Swapping residues in a nanobody against PknD

The nanobody covers a patch of PknD, a mycobacterial serine/threonine-protein kinase, where loops, strands and short helical stretches present aromatic rings among polar and charged side chains. Every structure and binding outcome here is computed, with no experiment behind it.

The target sequence is MLPFTGLNGPTPVAVGPGGAVYVGDYYNNRVVQLASGSFAETELPFTGLKAPAGVAVDSSGAVYVCDAYNNRVLKLSAGASTQIVLPFTELVFPTAVAVDKTGAVYVSDSPKNQILKLPAGAGSPTVLPLSGLNHPEGVAVDAAGNVYVTDSNNNRVLKLPAH

The starting nanobody is QVQLVESGGGLVQAGGSLRLSCTASGRTDGLDLMAWFRQAPGKEREFLATVYFIDDGTYYMDSVKGRFTISRDKGKNTVYLQMDSLKPEDTAVYYCTAYKGPYNSKQYWGQGTQVTVSS

The two are predicted to dock like this:
């Protein structure tokens, strides 16, 4: 058992460079990191979180959070003290996030039945061409850029080949 | 398990109004939001509006903003969609949905209620 303390409804989990574990502590409105080896626990300096429902970590150690009740996705660069609000628009309740090797960010807006992609440095996202989604939960991206989506109410997993 | 029952659909003249209601029953604790979708013949379900249970905040798609109003009666576990200035392109089956996420994430759907707007 990993030595996290004071968790309440922890839901999203990700592993970063060097094996650090990141957890969205959903009902405590925080993201906590546990260092590999030492097991040092750190609360990340996100501000104003409400229901962190998704978490991802890229190869640079940047952390991405679905701040679900605030209709936004946040980024915190490794070692940074100030978060960035990524320019996702029209989010209803973002629940999962993934990041690819190019820095593109993929978000599941689950109750809206959409998956959005924000390329690195882009000013706005696009809706991925996945039709008939119902309650998409998870999103993942592989090294080739293929996107995988759990379309939970349809009991299927979709693959969208790299663009 | 959550059960959703929509009502209030019907036939209305263009420019008219309807009020839809959706009552949630069963294990309704922990719902994060309720929302309205619609589906016109031959089209995908389209999100319209939501109310968030944490603070009763609302969000609307631009296509209905200013014409439709979502509201909640907490005491009755009921959400309403007031639809004003109706147009023939608003003709659709209107669905209520309720969402719990992501802790034991679930999304529930009503059976739908038909709204027909005649020109």
């Amino acid at each position: 058992m990993l030595p996290f303390t004071g968790l309440n409804g922890p839901t999203p989990v990700a592993v970063g460079p060097g094996g650090a574990v990141y957890v969205g502590d959903y009902y405590n409105n925080r993201v906590v990191q546990l260092a590999s080896g030492s097991f040092a626990e750190t609360e990340l300096p996100f501000t104003g979180l409400k229901a962190p429902a998704g978490v991802a970590v890229d190869s640079s150690g940047a952390v991405y959070v679905c701040d679900a009740y605030n209709n936004r996705v946040l980024k915190l660069s490794a070692g940074a003290s100030t978060q960035i609000v990524l320019p996702f628009t029209e989010l209803v309740f973002p629940t999962a996030v993934a990041v690819d090797k190019t820095g593109a960010v993929y978000v599941s807006d689950s109750p809206k039945n959409q998956i959005l992609k924000l390329p690195a440095g882009a000013g706005s996202p696009t809706v991925l061409p996945l039709s008939g989604l119902n309650h998409p939960e998870g999103v993942a991206v592989d090294a080739a850029g293929n996107v995988y989506v759990t379309d939970s109410n349809n009991n299927r997993v979709l693959k969208l080949p790299a663009h | 398990q959550v059960q959703l029952v929509e009502s209030g659909g019907g036939l209305v003249q263009a420019g008219g109004s309807l009020r839809l209601s959706c009552t949630a029953s069963g294990r309704t604790d922990g719902l994060d939001l309720m929302a309205w979708f619609r589906q016109a013949p031959g089209k995908e379900r389209e999100f319209l509006a939501t109310v968030y249970f944490i603070d009763d905040g609302t969000y609307y798609m631009d296509s209905v903003k200013g014409r439709f109003t979502i509201s909640r009666d907490k005491g009755k576990n009921t959400v309403y969609l007031q639809m004003d200035s109706l147009k023939p392109e608003d003709t659709a089956v209107y669905y209520c949905t309720a969402y719990k996420g992501p802790y034991n994430s679930k999304q529930y759907w009503g059976q739908g209620t038909q709204v027909t707007v005649s020109s």

Positions run sequentially along each chain, with no antibody numbering scheme. Swaps are always in the nanobody, and each variant is compared with the parent sequence, the best design so far.

Do Y to H at position 59, G to V at 101 and P to G at 102 bring stronger binding? No, predicted binding weakens sharply. V101 gains packing on the target's Y26 and F93, but G102 gives up proline's hold on target T11, Y26 and A53. H59 only grazes target E90 and V92, where tyrosine packed. The losses seem to outweigh the gain.

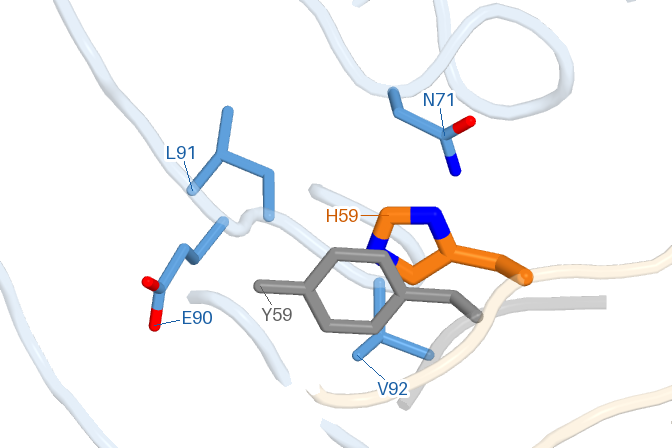
Y to H at position 59 beside target N71, E90, L91 and V92, with the old side chain gray, the new one orange and target residues blue. In every panel, a dashed line is a polar contact in that particular model; the description keeps to bonds found in a majority of the models.

How do Y to P at position 59, G to S at 101 and K to R at 106 look for binding? Poor; modelled binding deteriorates. R106 adds a backbone hydrogen bond to the target's H135, and S101 adds little. Proline at 59 in CDR2 loses the packing on target E90 and V92, a plausible cost.

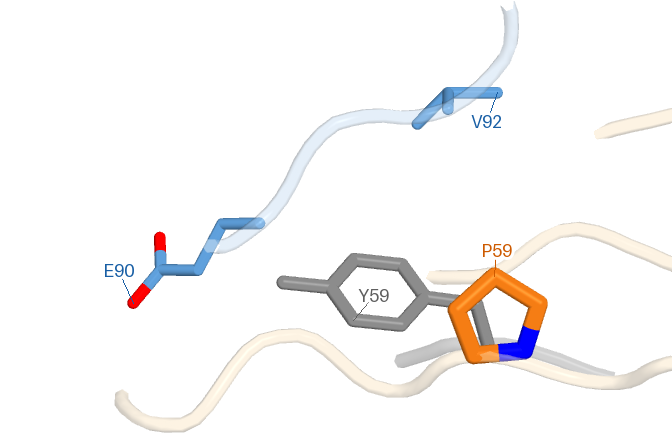
Y to P at position 59, with target E90 and V92.

What would you expect from D to L at position 32 with G to S at 101? Expect weaker binding. In CDR1, L32 still packs on the target's Y69 and F93 but loses both of aspartate's hydrogen bonds to Y69. S101 makes only a faint contact, and the nanobody's P102 slips off target T11 and A53. Either swap could be responsible.

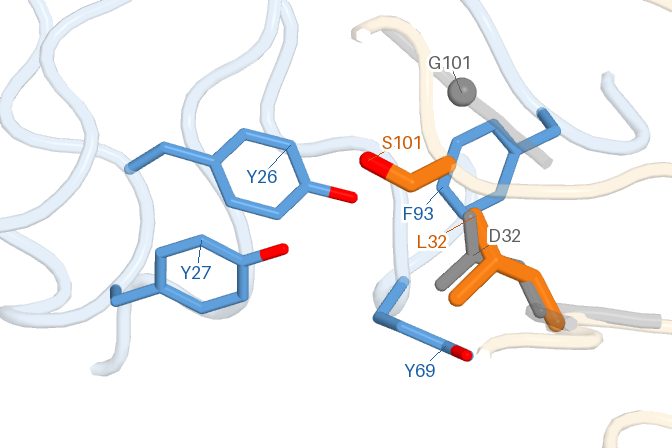
D to L at position 32 and G to S at 101, with target Y26, Y27, Y69 and F93.

Is binding stronger with L to V at position 31, S to P at 105 and Q to E at 107? No, it is predicted to be much weaker. Proline lacks the hydroxyl through which S105 bonded to the target's H135 and E137. E107 still bonds to target H135 and N153 but, lacking an amide donor, loses the bond to the backbone of P111. V31 hardly reaches the target.

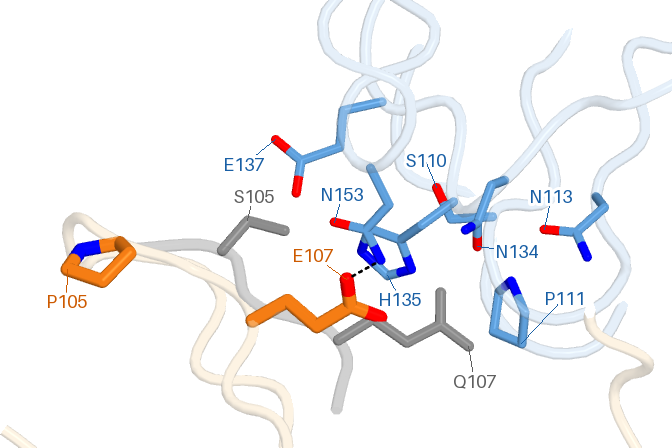
Q to E at position 107 and S to P at 105, with target residues including P111, H135, E137 and N153.

How do Y to N at position 99 and S to R at 105 fare? Very poorly, with a steep fall in computed binding. In CDR3, Y99 lay against the target's F93, S110, P111 and H135, and the smaller asparagine keeps almost none of that contact. R105 trades serine's hydrogen bonds for a salt bridge with target E137, which apparently cannot compensate.

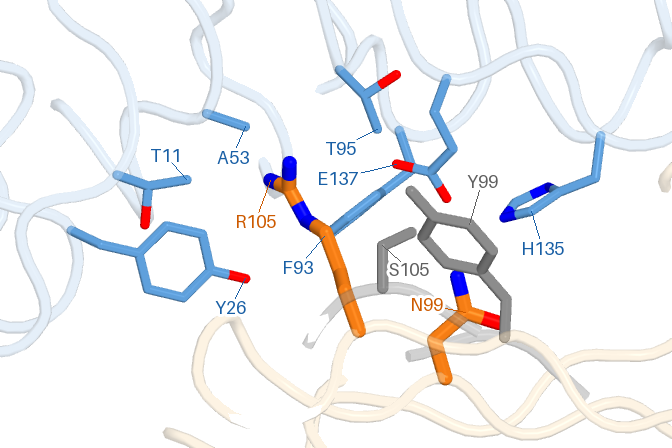
Y to N at position 99 and S to R at 105, with target residues including F93, H135 and E137.

What should follow from D to E at position 32 and L to R at 33? Expect far weaker binding. No reliable bound arrangement emerges, so the new contacts are unknown. In the parent sequence, D32 bonds to the target's Y69 and L33 packs on its F93 and P111, a nonpolar spot that may suit charged arginine badly.

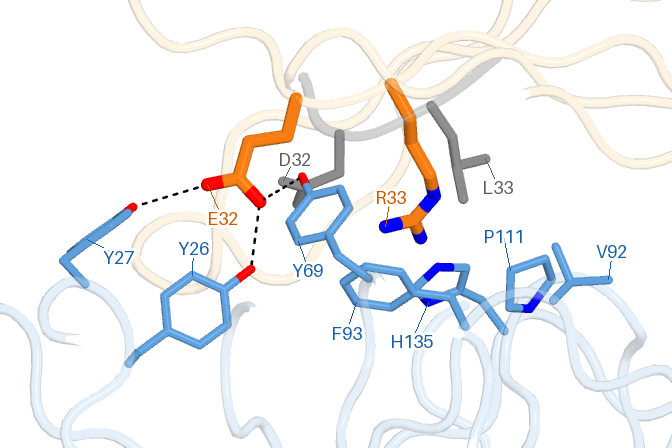
D to E at position 32 and L to R at 33, with target residues including Y69, F93 and P111.

Do D to E at position 32, L to P at 33 and Y to I at 59 strengthen binding? No, predicted binding drops steeply, again without a trustworthy placement. All three original residues touched the target, and proline could also distort CDR1. This variant shares E32 with the previous one, but neither isolates it.

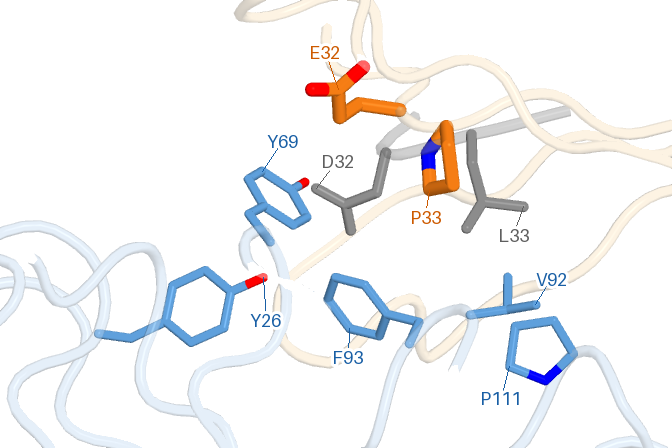
D to E at position 32 and L to P at 33, with target residues including Y69, F93 and P111.

What is the outlook for I to M at position 54 and S to L at 105? Poor; modelled binding deteriorates badly. M54 packs on the target's Y69 as isoleucine did. L105 replaces hydrogen bonds to target H135 and E137 with a greasy side chain against the E137 acid, which looks the likelier culprit.

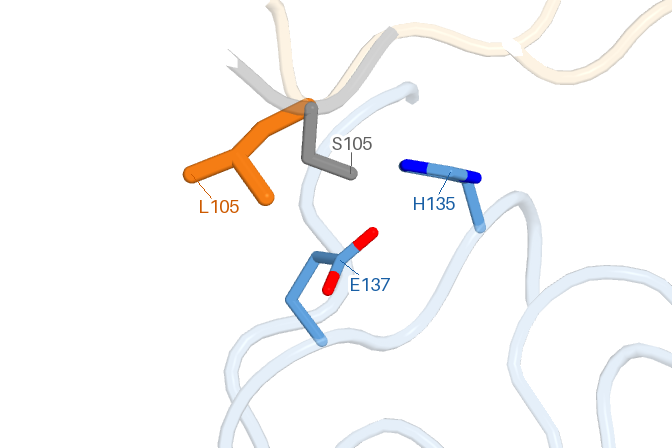
S to L at position 105, with target H135 and E137.

What would you expect from Y to F at position 52 and Y to M at 103? Expect much weaker binding, with no dependable model of the complex. Y52 packed on the target's Y69 and V92 and bonded to N71 and the V92 backbone, so its hydroxyl may matter. The swap at 103 also removes a ring that rested on target G9 and Y27, so the blame is uncertain.

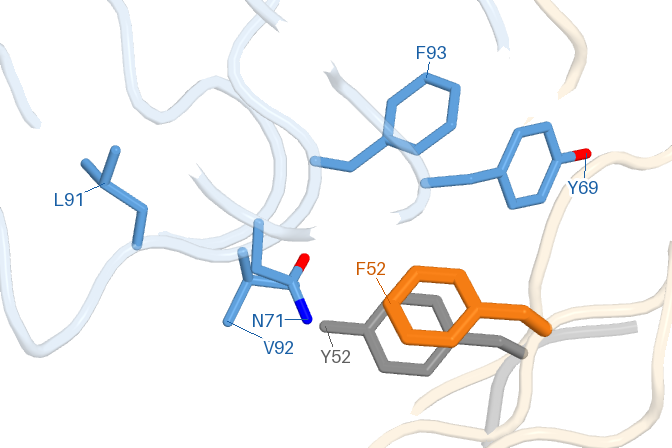
Y to F at position 52, with target Y69, N71, L91, V92 and F93.

Do Y to F at position 99, K to Q at 100 and Q to M at 107 bring stronger binding? Yes, stronger binding is predicted. F99 keeps all of tyrosine's packing, suggesting the hydroxyl is dispensable there. M107 trades side-chain hydrogen bonds for packing on the target's P111 and H135, keeping its backbone bond to N153. Q100 makes no lasting contact, while the nanobody's M61 now meets target K112. All three swaps enter the parent sequence.

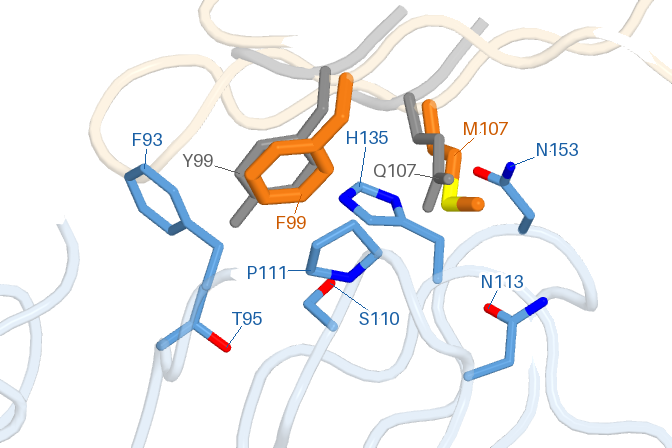
Y to F at position 99 and Q to M at 107, with target residues including F93, P111, H135 and N153.

How do Y to H at position 59 and S to Y at 105 look? Poor; computed binding falls a long way. H59 again only skims the target's E90 and V92. Y105 packs on target T11 and E137 and bonds to H135 through its backbone, but may be too bulky for serine's place.

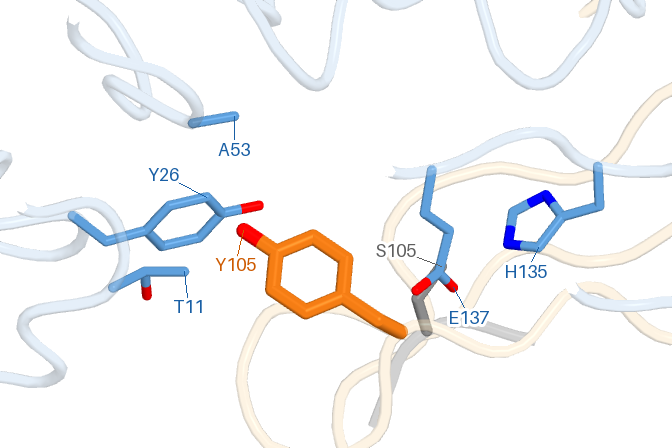
S to Y at position 105, with target residues including T11, H135 and E137.

What should come of L to T at position 33 and K to Y at 106? Expect far weaker binding, and the model cannot place the nanobody with confidence. K106 merely brushed the target's H135, whereas L33 packed on its F93 and P111. Shorter, more polar threonine is therefore the more natural suspect.

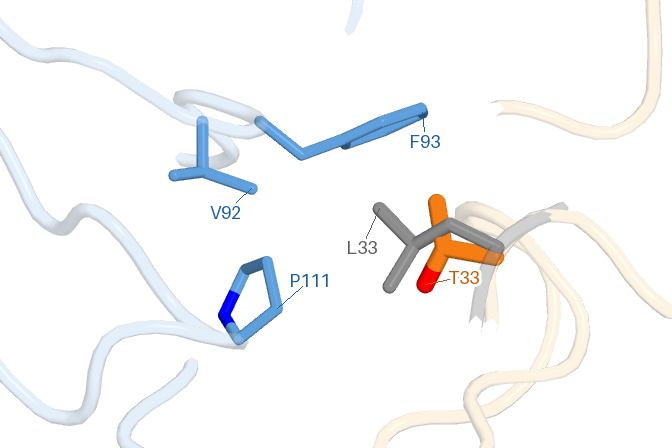
L to T at position 33, laid onto the parent's pose, with target V92, F93 and P111.

Is binding stronger after F to Y at position 99 and M to Q at 107? No, predicted binding weakens greatly. These reversions restore glutamine's hydrogen bonds to the target's H135 and P111 backbone, while the nanobody's M61 leaves target K112. The contacts hardly explain so large a drop. Since Q100 remains, the earlier gain seems to need F99, M107 or both.

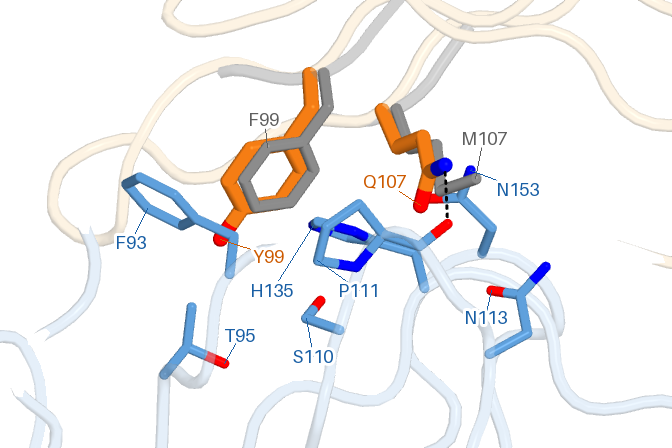
F to Y at position 99 and M to Q at 107, with target residues including F93, P111, H135 and N153.

How do G to R at position 57, G to F at 101 and K to R at 106 fare? Well; modelled binding improves. Where glycine offered almost nothing, F101 packs on the target's T11, Y26, A53, F93, T95 and E137, apparently filling a hollow. R57 newly bonds to target N71 and the Y69 backbone, and the backbone of R106 bonds to target H135. No swap can claim sole credit, and all three join the parent sequence.

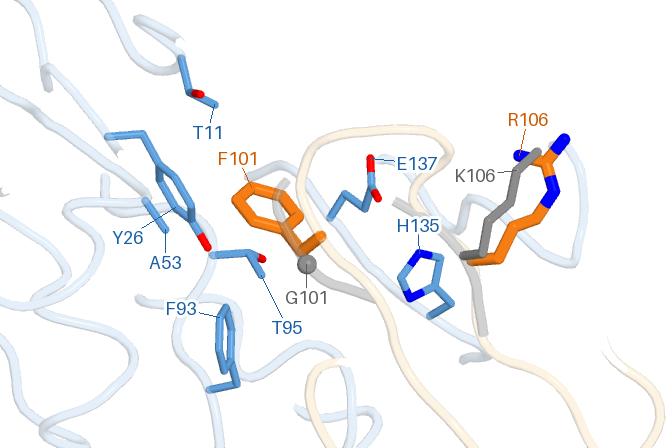
G to F at position 101 and K to R at 106, with target T11, Y26, A53, F93, T95, H135 and E137.

What would you expect from L to F at position 33, F to V at 99 and Y to V at 103? Expect much weaker binding. F33 preserves leucine's packing, but V99 loses the target's F93, S110 and P111, and V103 scarcely reaches its Y27. The nanobody's S105 and R106 also lose their bonds to target H135. Valine seems too short for the ring's job at 99.

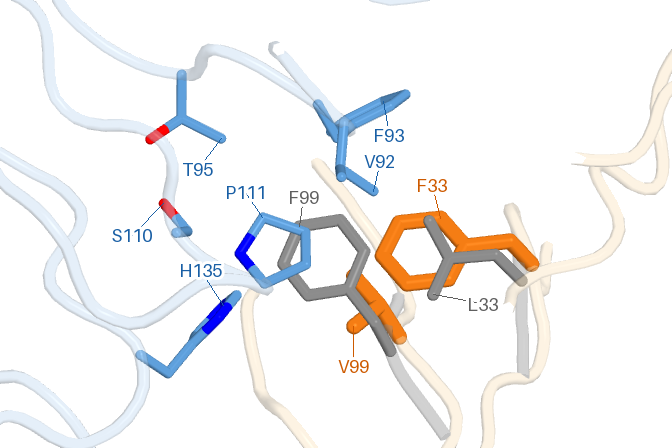
F to V at position 99 and L to F at 33, with target residues including F93, S110, P111 and H135.

Do F to L at position 53, Y to G at 103 and M to Q at 107 strengthen binding? No; predicted binding roughly matches the parent sequence, which is retained. Position 53 has no steady contact either way, G103 abandons the target's Y27, and Q107 keeps methionine's packing while bonding to the backbone of target P111. This suggests that Y103 is dispensable here and that F99 mattered more than M107 earlier.

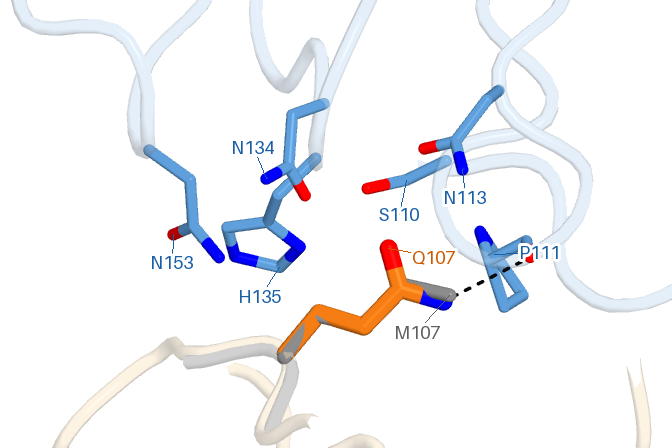
M to Q at position 107, with target residues including P111, H135 and N153.

How do R to A at position 57, Y to D at 59 and P to T at 102 look? Poor; computed binding deteriorates sharply. A57 loses the bonds to the target's Y69 and N71. D59 gives up the ring's packing and puts an acid in the region of target E90. T102 leaves target T11 and gains a hydrogen bond to Y27, apparently too little in return.

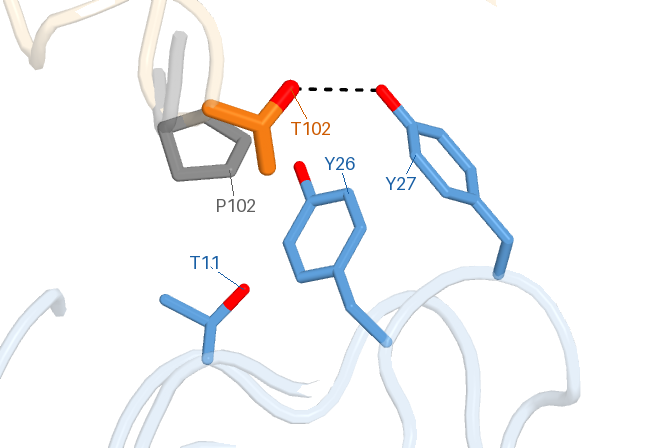
P to T at position 102, with target T11, Y26 and Y27.

What should follow from D to N at position 32 and Y to F at 59? Expect stronger binding. N32 keeps the hydrogen bond to the target's Y69 and the packing on Y69 and F93, while F59 still rests on target E90 and V92. No new contact explains the gain, though shedding a charge and a hydroxyl may make these residues easier to bury. Both swaps are kept.

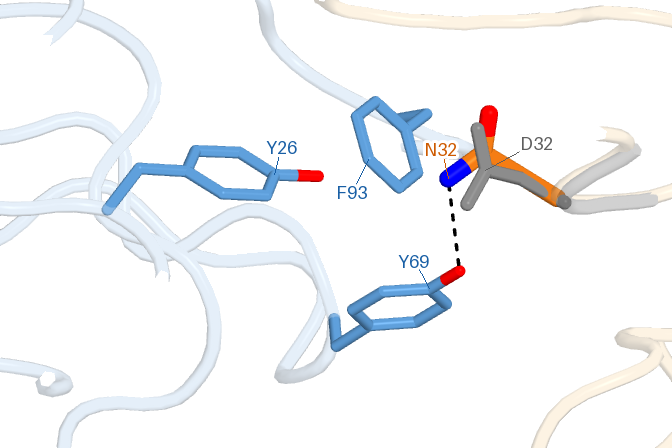
D to N at position 32, with target Y26, Y69 and F93.

That variant is the best overall, predicted to bind far better than the starting nanobody. It carries N32, R57, F59, F99, Q100, F101, R106 and M107.

Its sequence is QVQLVESGGGLVQAGGSLRLSCTASGRTDGLNLMAWFRQAPGKEREFLATVYFIDDRTFYMDSVKGRFTISRDKGKNTVYLQMDSLKPEDTAVYYCTAFQFPYNSRMYWGQGTQVTVSS

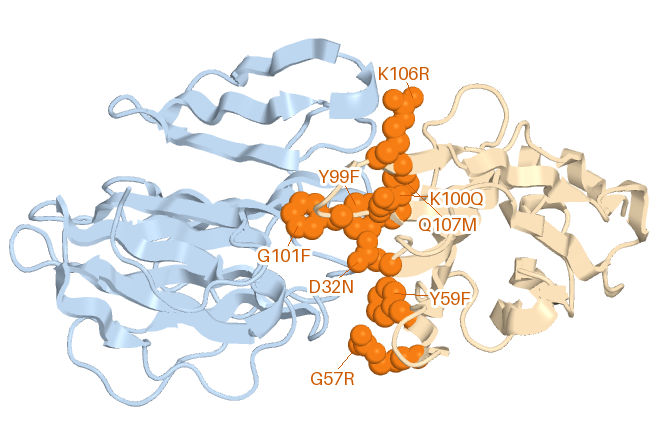
The final complex, with the target pale blue, the nanobody pale orange and side chains that differ from the start as orange spheres.

So what does this target want? The predictions favor nonpolar packing around its F93: leucine at nanobody position 33, and phenylalanines at 99 and 101 that extend to target P111 and H135 on one side and T11, Y26 and A53 on the other. They also favor a ring at nanobody position 59, preferably phenylalanine, over target V92.

Around that core, they favor well-placed hydrogen bonds: the nanobody's N32, Y52 and R57 toward target Y69 and N71, and its small S105 toward target H135 and E137. Nanobody position 107 appears to accept methionine or glutamine, and 103 looks flexible once F101 is present.

The predictions argue against shrinking the nanobody's ring at 99, replacing S105 with proline or a bulky residue, putting polar residues or proline at 33, and losing the six-membered ring at 59. Because the swaps always came in groups, each of these preferences remains an inference.